# Nanobody variants against a Sphingobacterium immunity protein

The target is immunity protein 50 of a polymorphic toxin system, from an unclassified Sphingobacterium.

Target sequence: MKRIKNVENITSIYSTWKPSDIAFVKSLEWSIQNVVMVFYCQLRESVDGWPNTSEDFFEVSIIFENISSFKLDFSSAGLQLISGFDILDISDNGLEKINFQIEDYENDSINFCCEEVEINEVSNPVKISIG

Starting nanobody, numbered sequentially along the chain: QVQLVESGGGLVQAGGSLRLSCGASGTIGIILRYGWYRQASGKQRELVASINLNGNTHYADSVKGRFTISRDNAKNTVYLQMNSLKPEDTAVYYCKAKVLLDPDIYDYWGQGTQVTVSS

Structure prediction before any mutation:
Amino acid sequence: MKRIKNVENITSIYSTWKPSDIAFVKSLEWSIQNVVMVFYCQLRESVDGWPNTSEDFFEVSIIFENISSFKLDFSSAGLQLISGFDILDISDNGLEKINFQIEDYENDSINFCCEEVEINEVSNPVKISIG
Amino acid sequence: QVQLVESGGGLVQAGGSLRLSCGASGTIGIILRYGWYRQASGKQRELVASINLNGNTHYADSVKGRFTISRDNAKNTVYLQMNSLKPEDTAVYYCKAKVLLDPDIYDYWGQGTQVTVSS
């Protein structure tokens, strides 16, 4: 069983945070086999009314190491919503260096596997403009 | 090469219950996620419920508290228990499996099963 590295960087501030609290992709940087993504997050107590763009978001930077099977289907003219973001531990399936699957279970806007997931930085709350 | 076959659909009165089943067969690989989707006449297909390999579940707001998804990995089968059914639940229900056949990920769909809830 594999764990997300440094998840306490989020949970020390937002103790109930889950990957499904990720709402929008702010940025993506691809370097060789690693991807760093910055997300806008908002805690999700219920599906109704989430995400609420009139409320604050916090930013989470995540490093995904040794990517495979990378597929993106981003079609938004502005911020890309990911309404079903999930990080699945698949390390117990005997696949060499394939330990995590990242997906959007609602719309399939993102799907890939990787070896490691590491929380990098968490921001103070910010207000965002969607248009 | 995965085949999905749904069963358990039918006609039921409002307030009633149905249990849908979807069996997977063929060269299965690792089933990362099952999903139940539905499509009412003239509407877009929507996700109703999903369950990942670790047993974590997600539900559409319209069915939360009434529907329960579960999976039996030994039998490669996913279930949808539908309680307190309403006429607005009337739709064709589709099973979907997201499968890792290293190195690629594939989606497979069932043929659909009709659920009709009469008032």

Nothing was measured: all structures and effects on binding are model predictions.

## Arg33 to Gly, Leu53 to Ile, Leu100 to His

What would you expect from these mutations in the binder?

Prediction: Weaker binding, likely. Gly33 gives up arginine's salt bridges to target Asp86 and Glu103, a plausible cost, though no mutation is isolated. Ile53 shifts from target Leu88 to Ile90 and Asn93, while His100 keeps target Leu95 and adds Ile98. The starting design remains the reference.

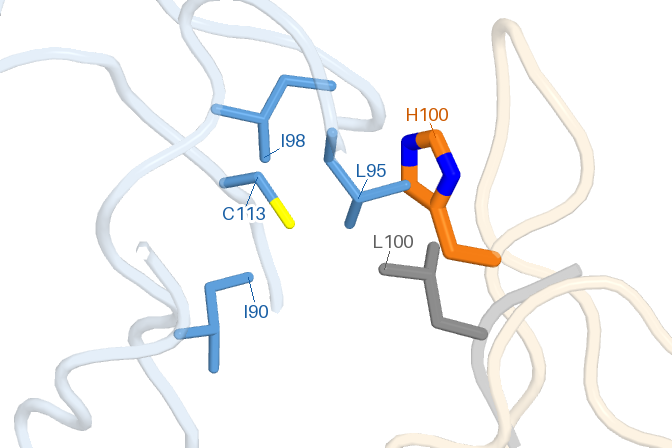
Leu100 to His near target Ile90, Leu95, Ile98 and Cys113, with the old side chain gray, the new one orange and target residues blue. Here and below, any dashes link polar atoms that lie close in one sampled model; only those that persist from model to model count as bonds in the text.

## Ile30 to Leu, His58 to Tyr

Is binding impaired by this pair?

Prediction: Not at all; it is enhanced. In CDR1, Leu30 trades target Leu95 for Ile90 and stays against Asn93. In CDR2, Tyr58 rests on target Tyr105 without histidine's hydrogen bond. Binder Leu32 also reaches target Ile90, so better nonpolar packing may contribute. Both mutations enter the reference.

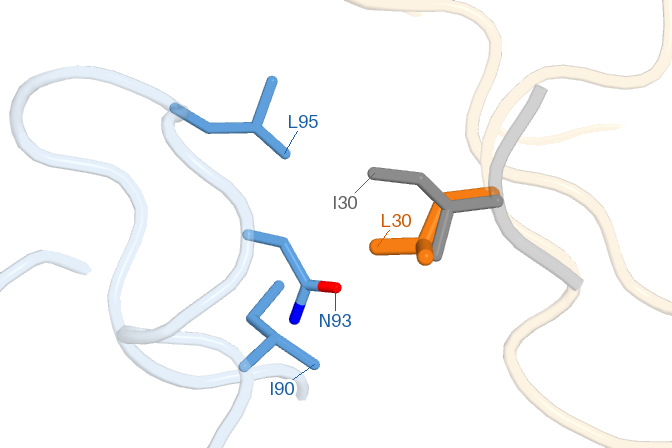
Ile30 to Leu beside target Ile90, Asn93 and Leu95.

## Asn52 to Asp

Verdict on this CDR2 mutation?

Prediction: Detrimental. Asn52 hydrogen-bonds to target Asp86. Aspartate still touches target Leu88, but replaces that bond with a negative charge beside another, and repulsion is the likely cost. Asn52 stays.

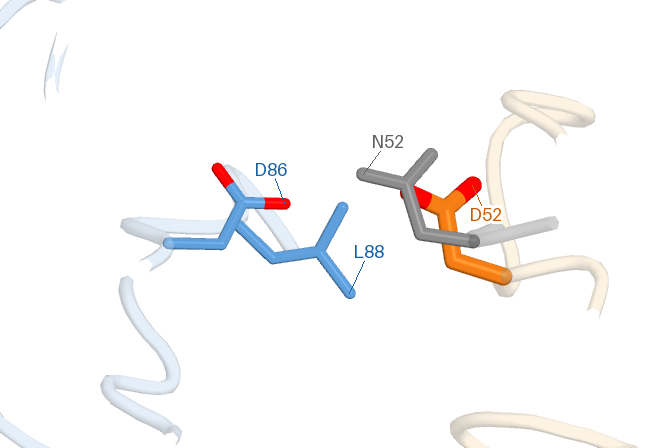
Asn52 to Asp beside target Asp86 and Leu88.

## Leu53 to Ile, Asn54 to Ser, Leu100 to Trp

What should this combination do?

Prediction: Expect weaker binding. Ile53 and Ser54 both let go of target Leu88, and Ile53 only grazes Ile90 and Asn93. In CDR3, Trp100 settles against target Leu95, Ile98 and Cys113, which leucine merely brushes. The CDR2 losses may outweigh that gain. The reference stands.

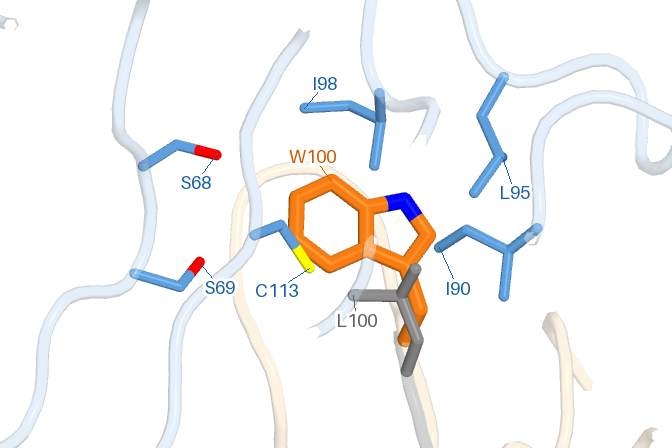
Leu100 to Trp near target Leu95, Ile98 and Cys113.

## Leu53 to Tyr

Does binding suffer with tyrosine here?

Prediction: No, it improves. Leu53 leans on target Leu88, whereas Tyr53 lies along Asp89, Ile90 and Asp92 and hydrogen-bonds to Asp92. A ring tipped with a hydroxyl seems to suit this mixed nonpolar and acidic surface. This variant becomes the reference.

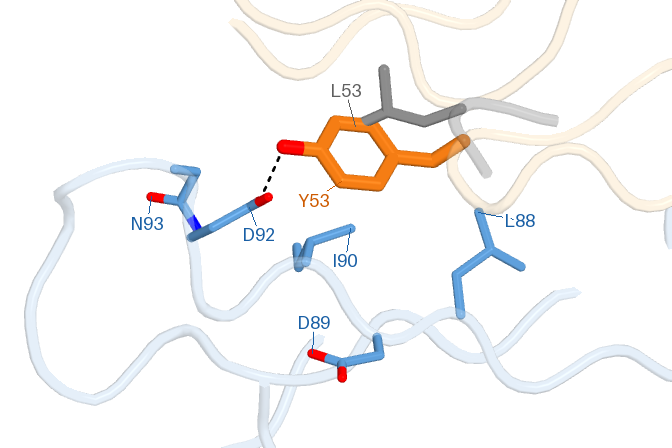
Leu53 to Tyr with target Leu88, Asp89, Ile90 and Asp92.

## Leu32 to Val, Tyr53 to Phe

Verdict on these substitutions?

Prediction: Strongly detrimental. The shorter Val32 hardly reaches target Ile90 and Gln101, where leucine sits snugly. Phe53 lacks the hydroxyl that bonds to target Asp92, and lies against Ile90 and Asn93. Either loss could matter, and neither mutation is kept.

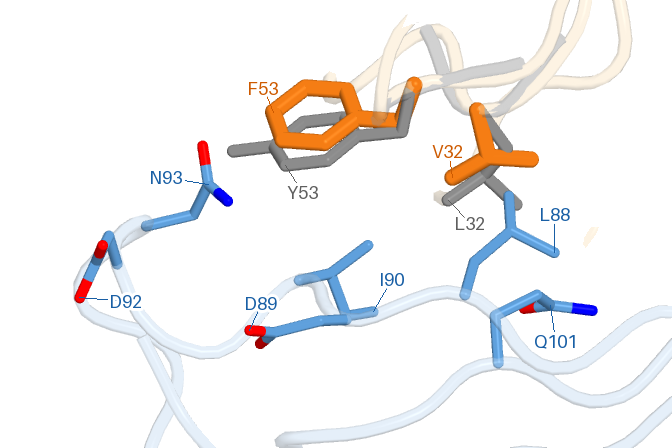
Tyr53 to Phe and Leu32 to Val near target Ile90, Asp92 and Gln101.

## Arg33 to Trp, Asn54 to Lys

What would you expect from this pair?

Prediction: Much weaker binding. Trp33 touches target Tyr105 and bonds to its backbone, but cannot replace arginine's salt bridges to Asp86 and Glu103. Lys54 pairs with target Asp86, abandoning asparagine's hydrogen bond to the Asp89 backbone. Supplying the charge from elsewhere apparently fails to compensate. The reference is unchanged.

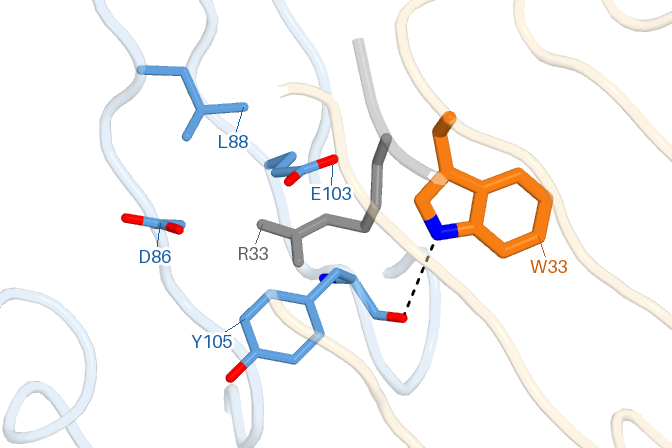
Arg33 to Trp near target Asp86, Glu103 and Tyr105.

## Asn54 to Asp, Tyr58 to Phe, Asp102 to Tyr

Is binding impaired in this variant?

Prediction: Yes, severely. Asp54 loses the bond to target Asp89's backbone and moves to Leu88. Phe58 stays on target Tyr105 but cannot hydrogen-bond to Glu106, as tyrosine does in this reference. Tyr102 retains target Leu95 and adds Ile98. Lost polar contacts and added negative charge at 54 may be responsible. All are discarded.

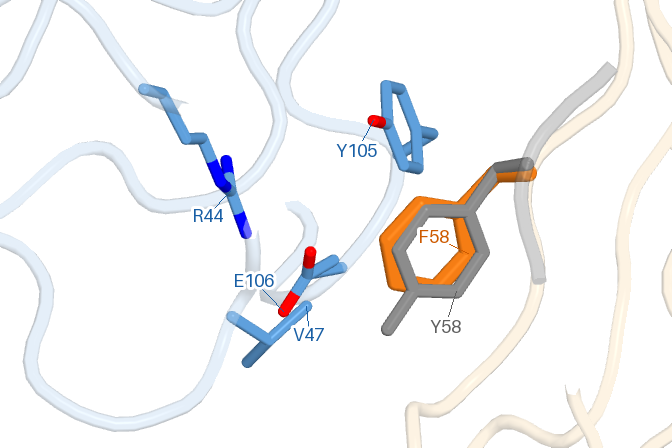
Tyr58 to Phe near target Val47, Tyr105 and Glu106.

## Lys96 to Asn

Verdict on this change at the base of CDR3?

Prediction: Detrimental. Lys96 forms a salt bridge with target Asp108, while the shorter, neutral asparagine finds no lasting partner. Binder Arg33 also loses its bridge to target Asp86, suggesting that the effect spreads. Lys96 stays.

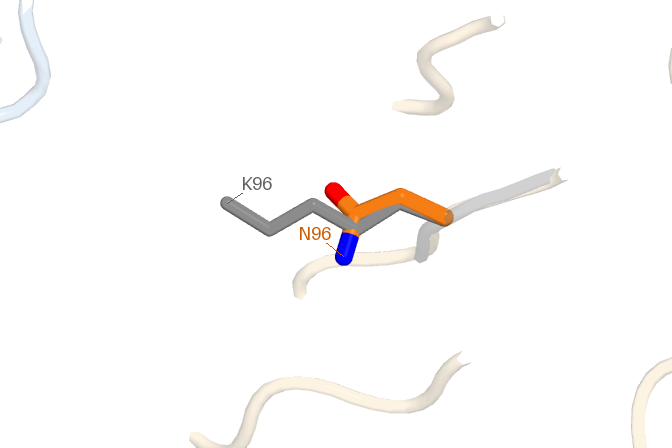
Lys96 to Asn, with the old binder laid onto the new pose and no target residue close enough to draw.

## Ile105 to Leu

What should this CDR3 swap do?

Prediction: Expect stronger binding. Either side chain rests against target Asn111. Elsewhere, binder Leu32 moves from target Ile90 to Leu88, and binder Tyr58 loses its bond to target Glu106. These contacts do not readily explain the gain. Leu105 joins the reference.

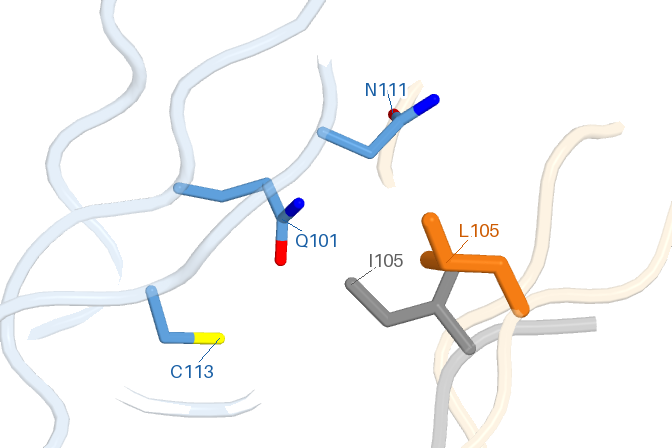
Ile105 to Leu near target Gln101, Asn111 and Cys113.

## Tyr59 to His, Pro103 to Lys, Leu105 to His

Do these mutations impair binding?

Prediction: No, they enhance it. Where leucine only touches target Asn111, His105 contacts and hydrogen-bonds to Gln101 and Asn111, a sensible match for their amides. Pro103 skims target Ser69, whereas Lys103 makes a backbone hydrogen bond to it and lies against Ile98. His59 loses tyrosine's faint contact with target Val47. Individual contributions are unresolved, and all are carried forward.

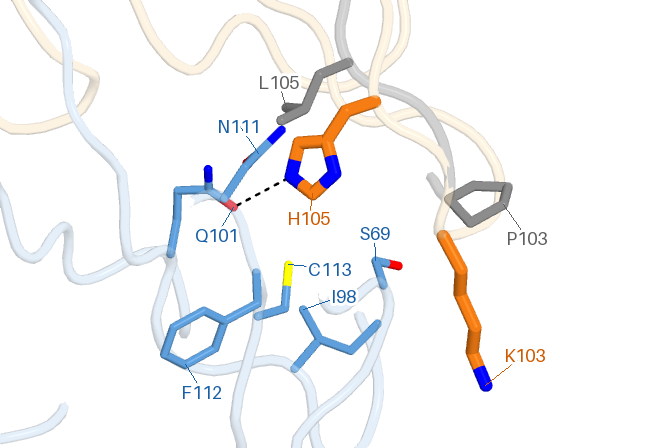
Leu105 to His and Pro103 to Lys with target Ser69, Ile98, Gln101 and Asn111.

## Leu30 to Thr, Leu32 to Pro, Asn54 to Gln

Verdict on this combination?

Prediction: Strongly detrimental. The model cannot place this binder reliably, so its contacts are unknown. The mutations remove the leucines covering target Ile90 and lengthen the side chain that bonds to Asp89's backbone. Proline might also distort CDR1. The reference holds.

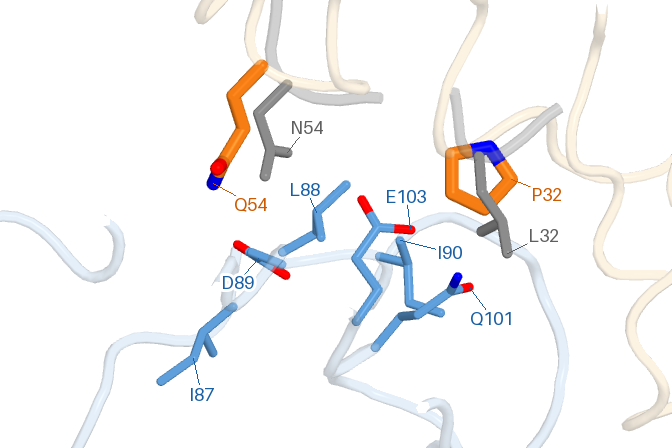
Asn54 to Gln and Leu32 to Pro near target Asp89, Ile90 and Gln101.

## Arg33 to Trp

What would you expect from this mutation alone?

Prediction: Much weaker binding, with no dependable arrangement of the complex. Tryptophan is bulky and uncharged, so it cannot form arginine's salt bridges to target Asp86 and Glu103. Together with the earlier glycine and tryptophan variants, this suggests that Arg33 anchors the interface. It stays.

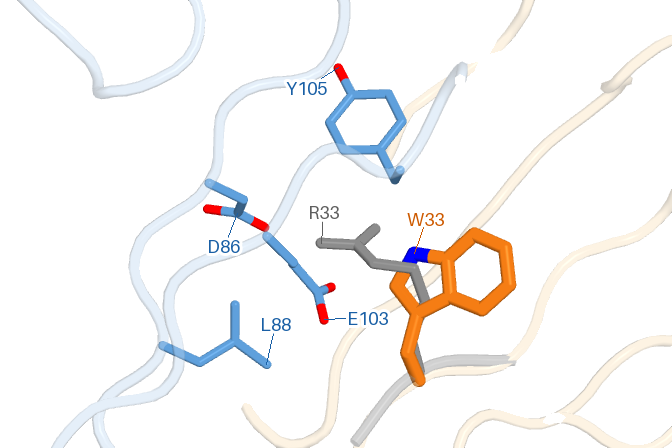
Arg33 to Trp, laid onto the earlier design's pose, near target Asp86, Glu103 and Tyr105.

## Lys98 to Glu

Is binding impaired by this charge reversal in CDR3?

Prediction: Yes, it is impaired. A salt bridge to target Asp108 becomes a meeting of like charges. Binder Arg33 switches from target Asp86 to Asp108, so the repulsion may also unsettle neighboring contacts. Lys98 is retained.

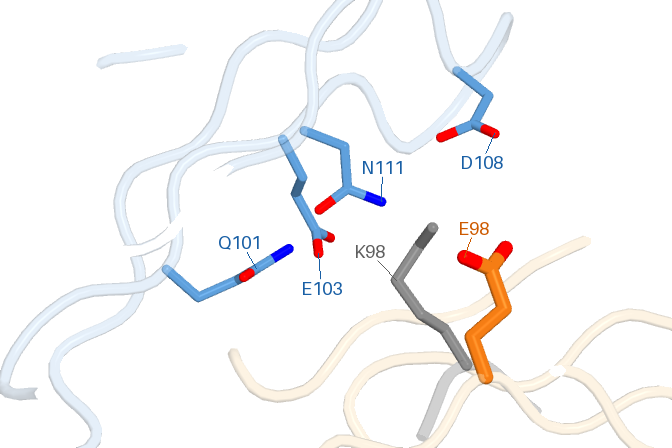
Lys98 to Glu near target Glu103 and Asp108.

## Tyr58 to Asn

Verdict on asparagine here?

Prediction: Detrimental. In this reference, Tyr58 spans target Val47 and Tyr105 and hydrogen-bonds to Glu106. Asn58 touches and bonds to target Tyr105 but loses the others, probably for lack of reach. Tyr58 stays.

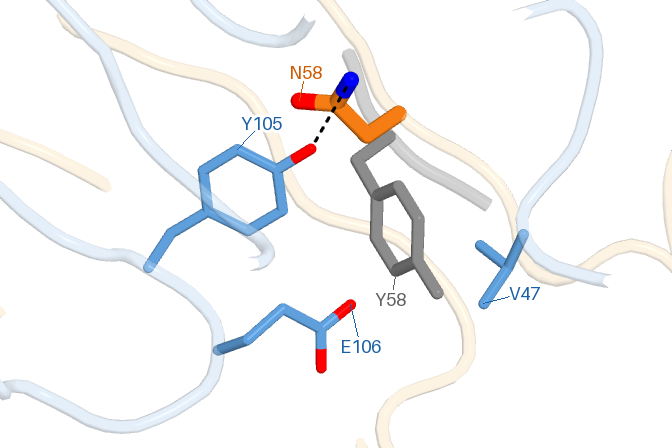
Tyr58 to Asn with target Val47, Tyr105 and Glu106.

## What does this target want from a binder?

The best design carries Leu30, Tyr53, Tyr58, His59, Lys103 and His105. Its modelled interface is confident, and it is predicted to bind far better than the starting nanobody.

Final sequence: QVQLVESGGGLVQAGGSLRLSCGASGTIGLILRYGWYRQASGKQRELVASINYNGNTYHADSVKGRFTISRDNAKNTVYLQMNSLKPEDTAVYYCKAKVLLDKDHYDYWGQGTQVTVSS

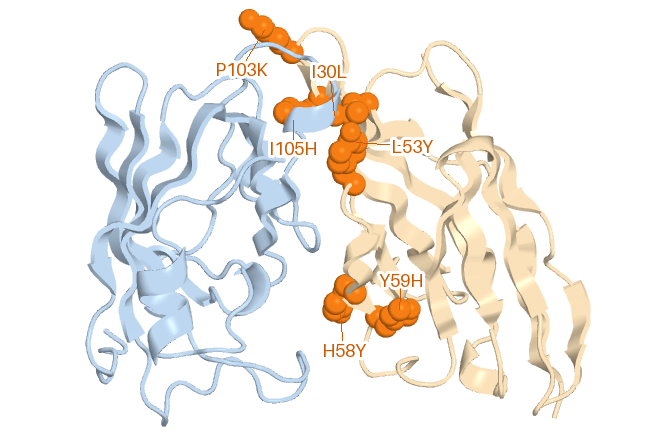
The final complex, with the target pale blue, the binder pale orange and side chains that differ from the start as orange spheres.

The predictions favor positive charge facing the target's acids: binder Arg33 at target Asp86 and Glu103, and binder Lys98 at target Asp108. Lys96 is also worth keeping, although it has no steady contact in the final model.

In CDR2, they favor neutral asparagine at 52 to bond with target Asp86, and tyrosines at 53 and 58, whose rings cover surface while their hydroxyls reach target Asp92 and Glu106. Support for binder Asn54 at target Asp89, leucines 30 and 32 over target Ile90, Lys103 by target Ser69 and Ile98, and polar His105 against target Gln101 and Asn111 comes only from combined mutations.

They argue against replacing Arg33, placing acids at binder positions 52 or 98, or shortening Tyr58.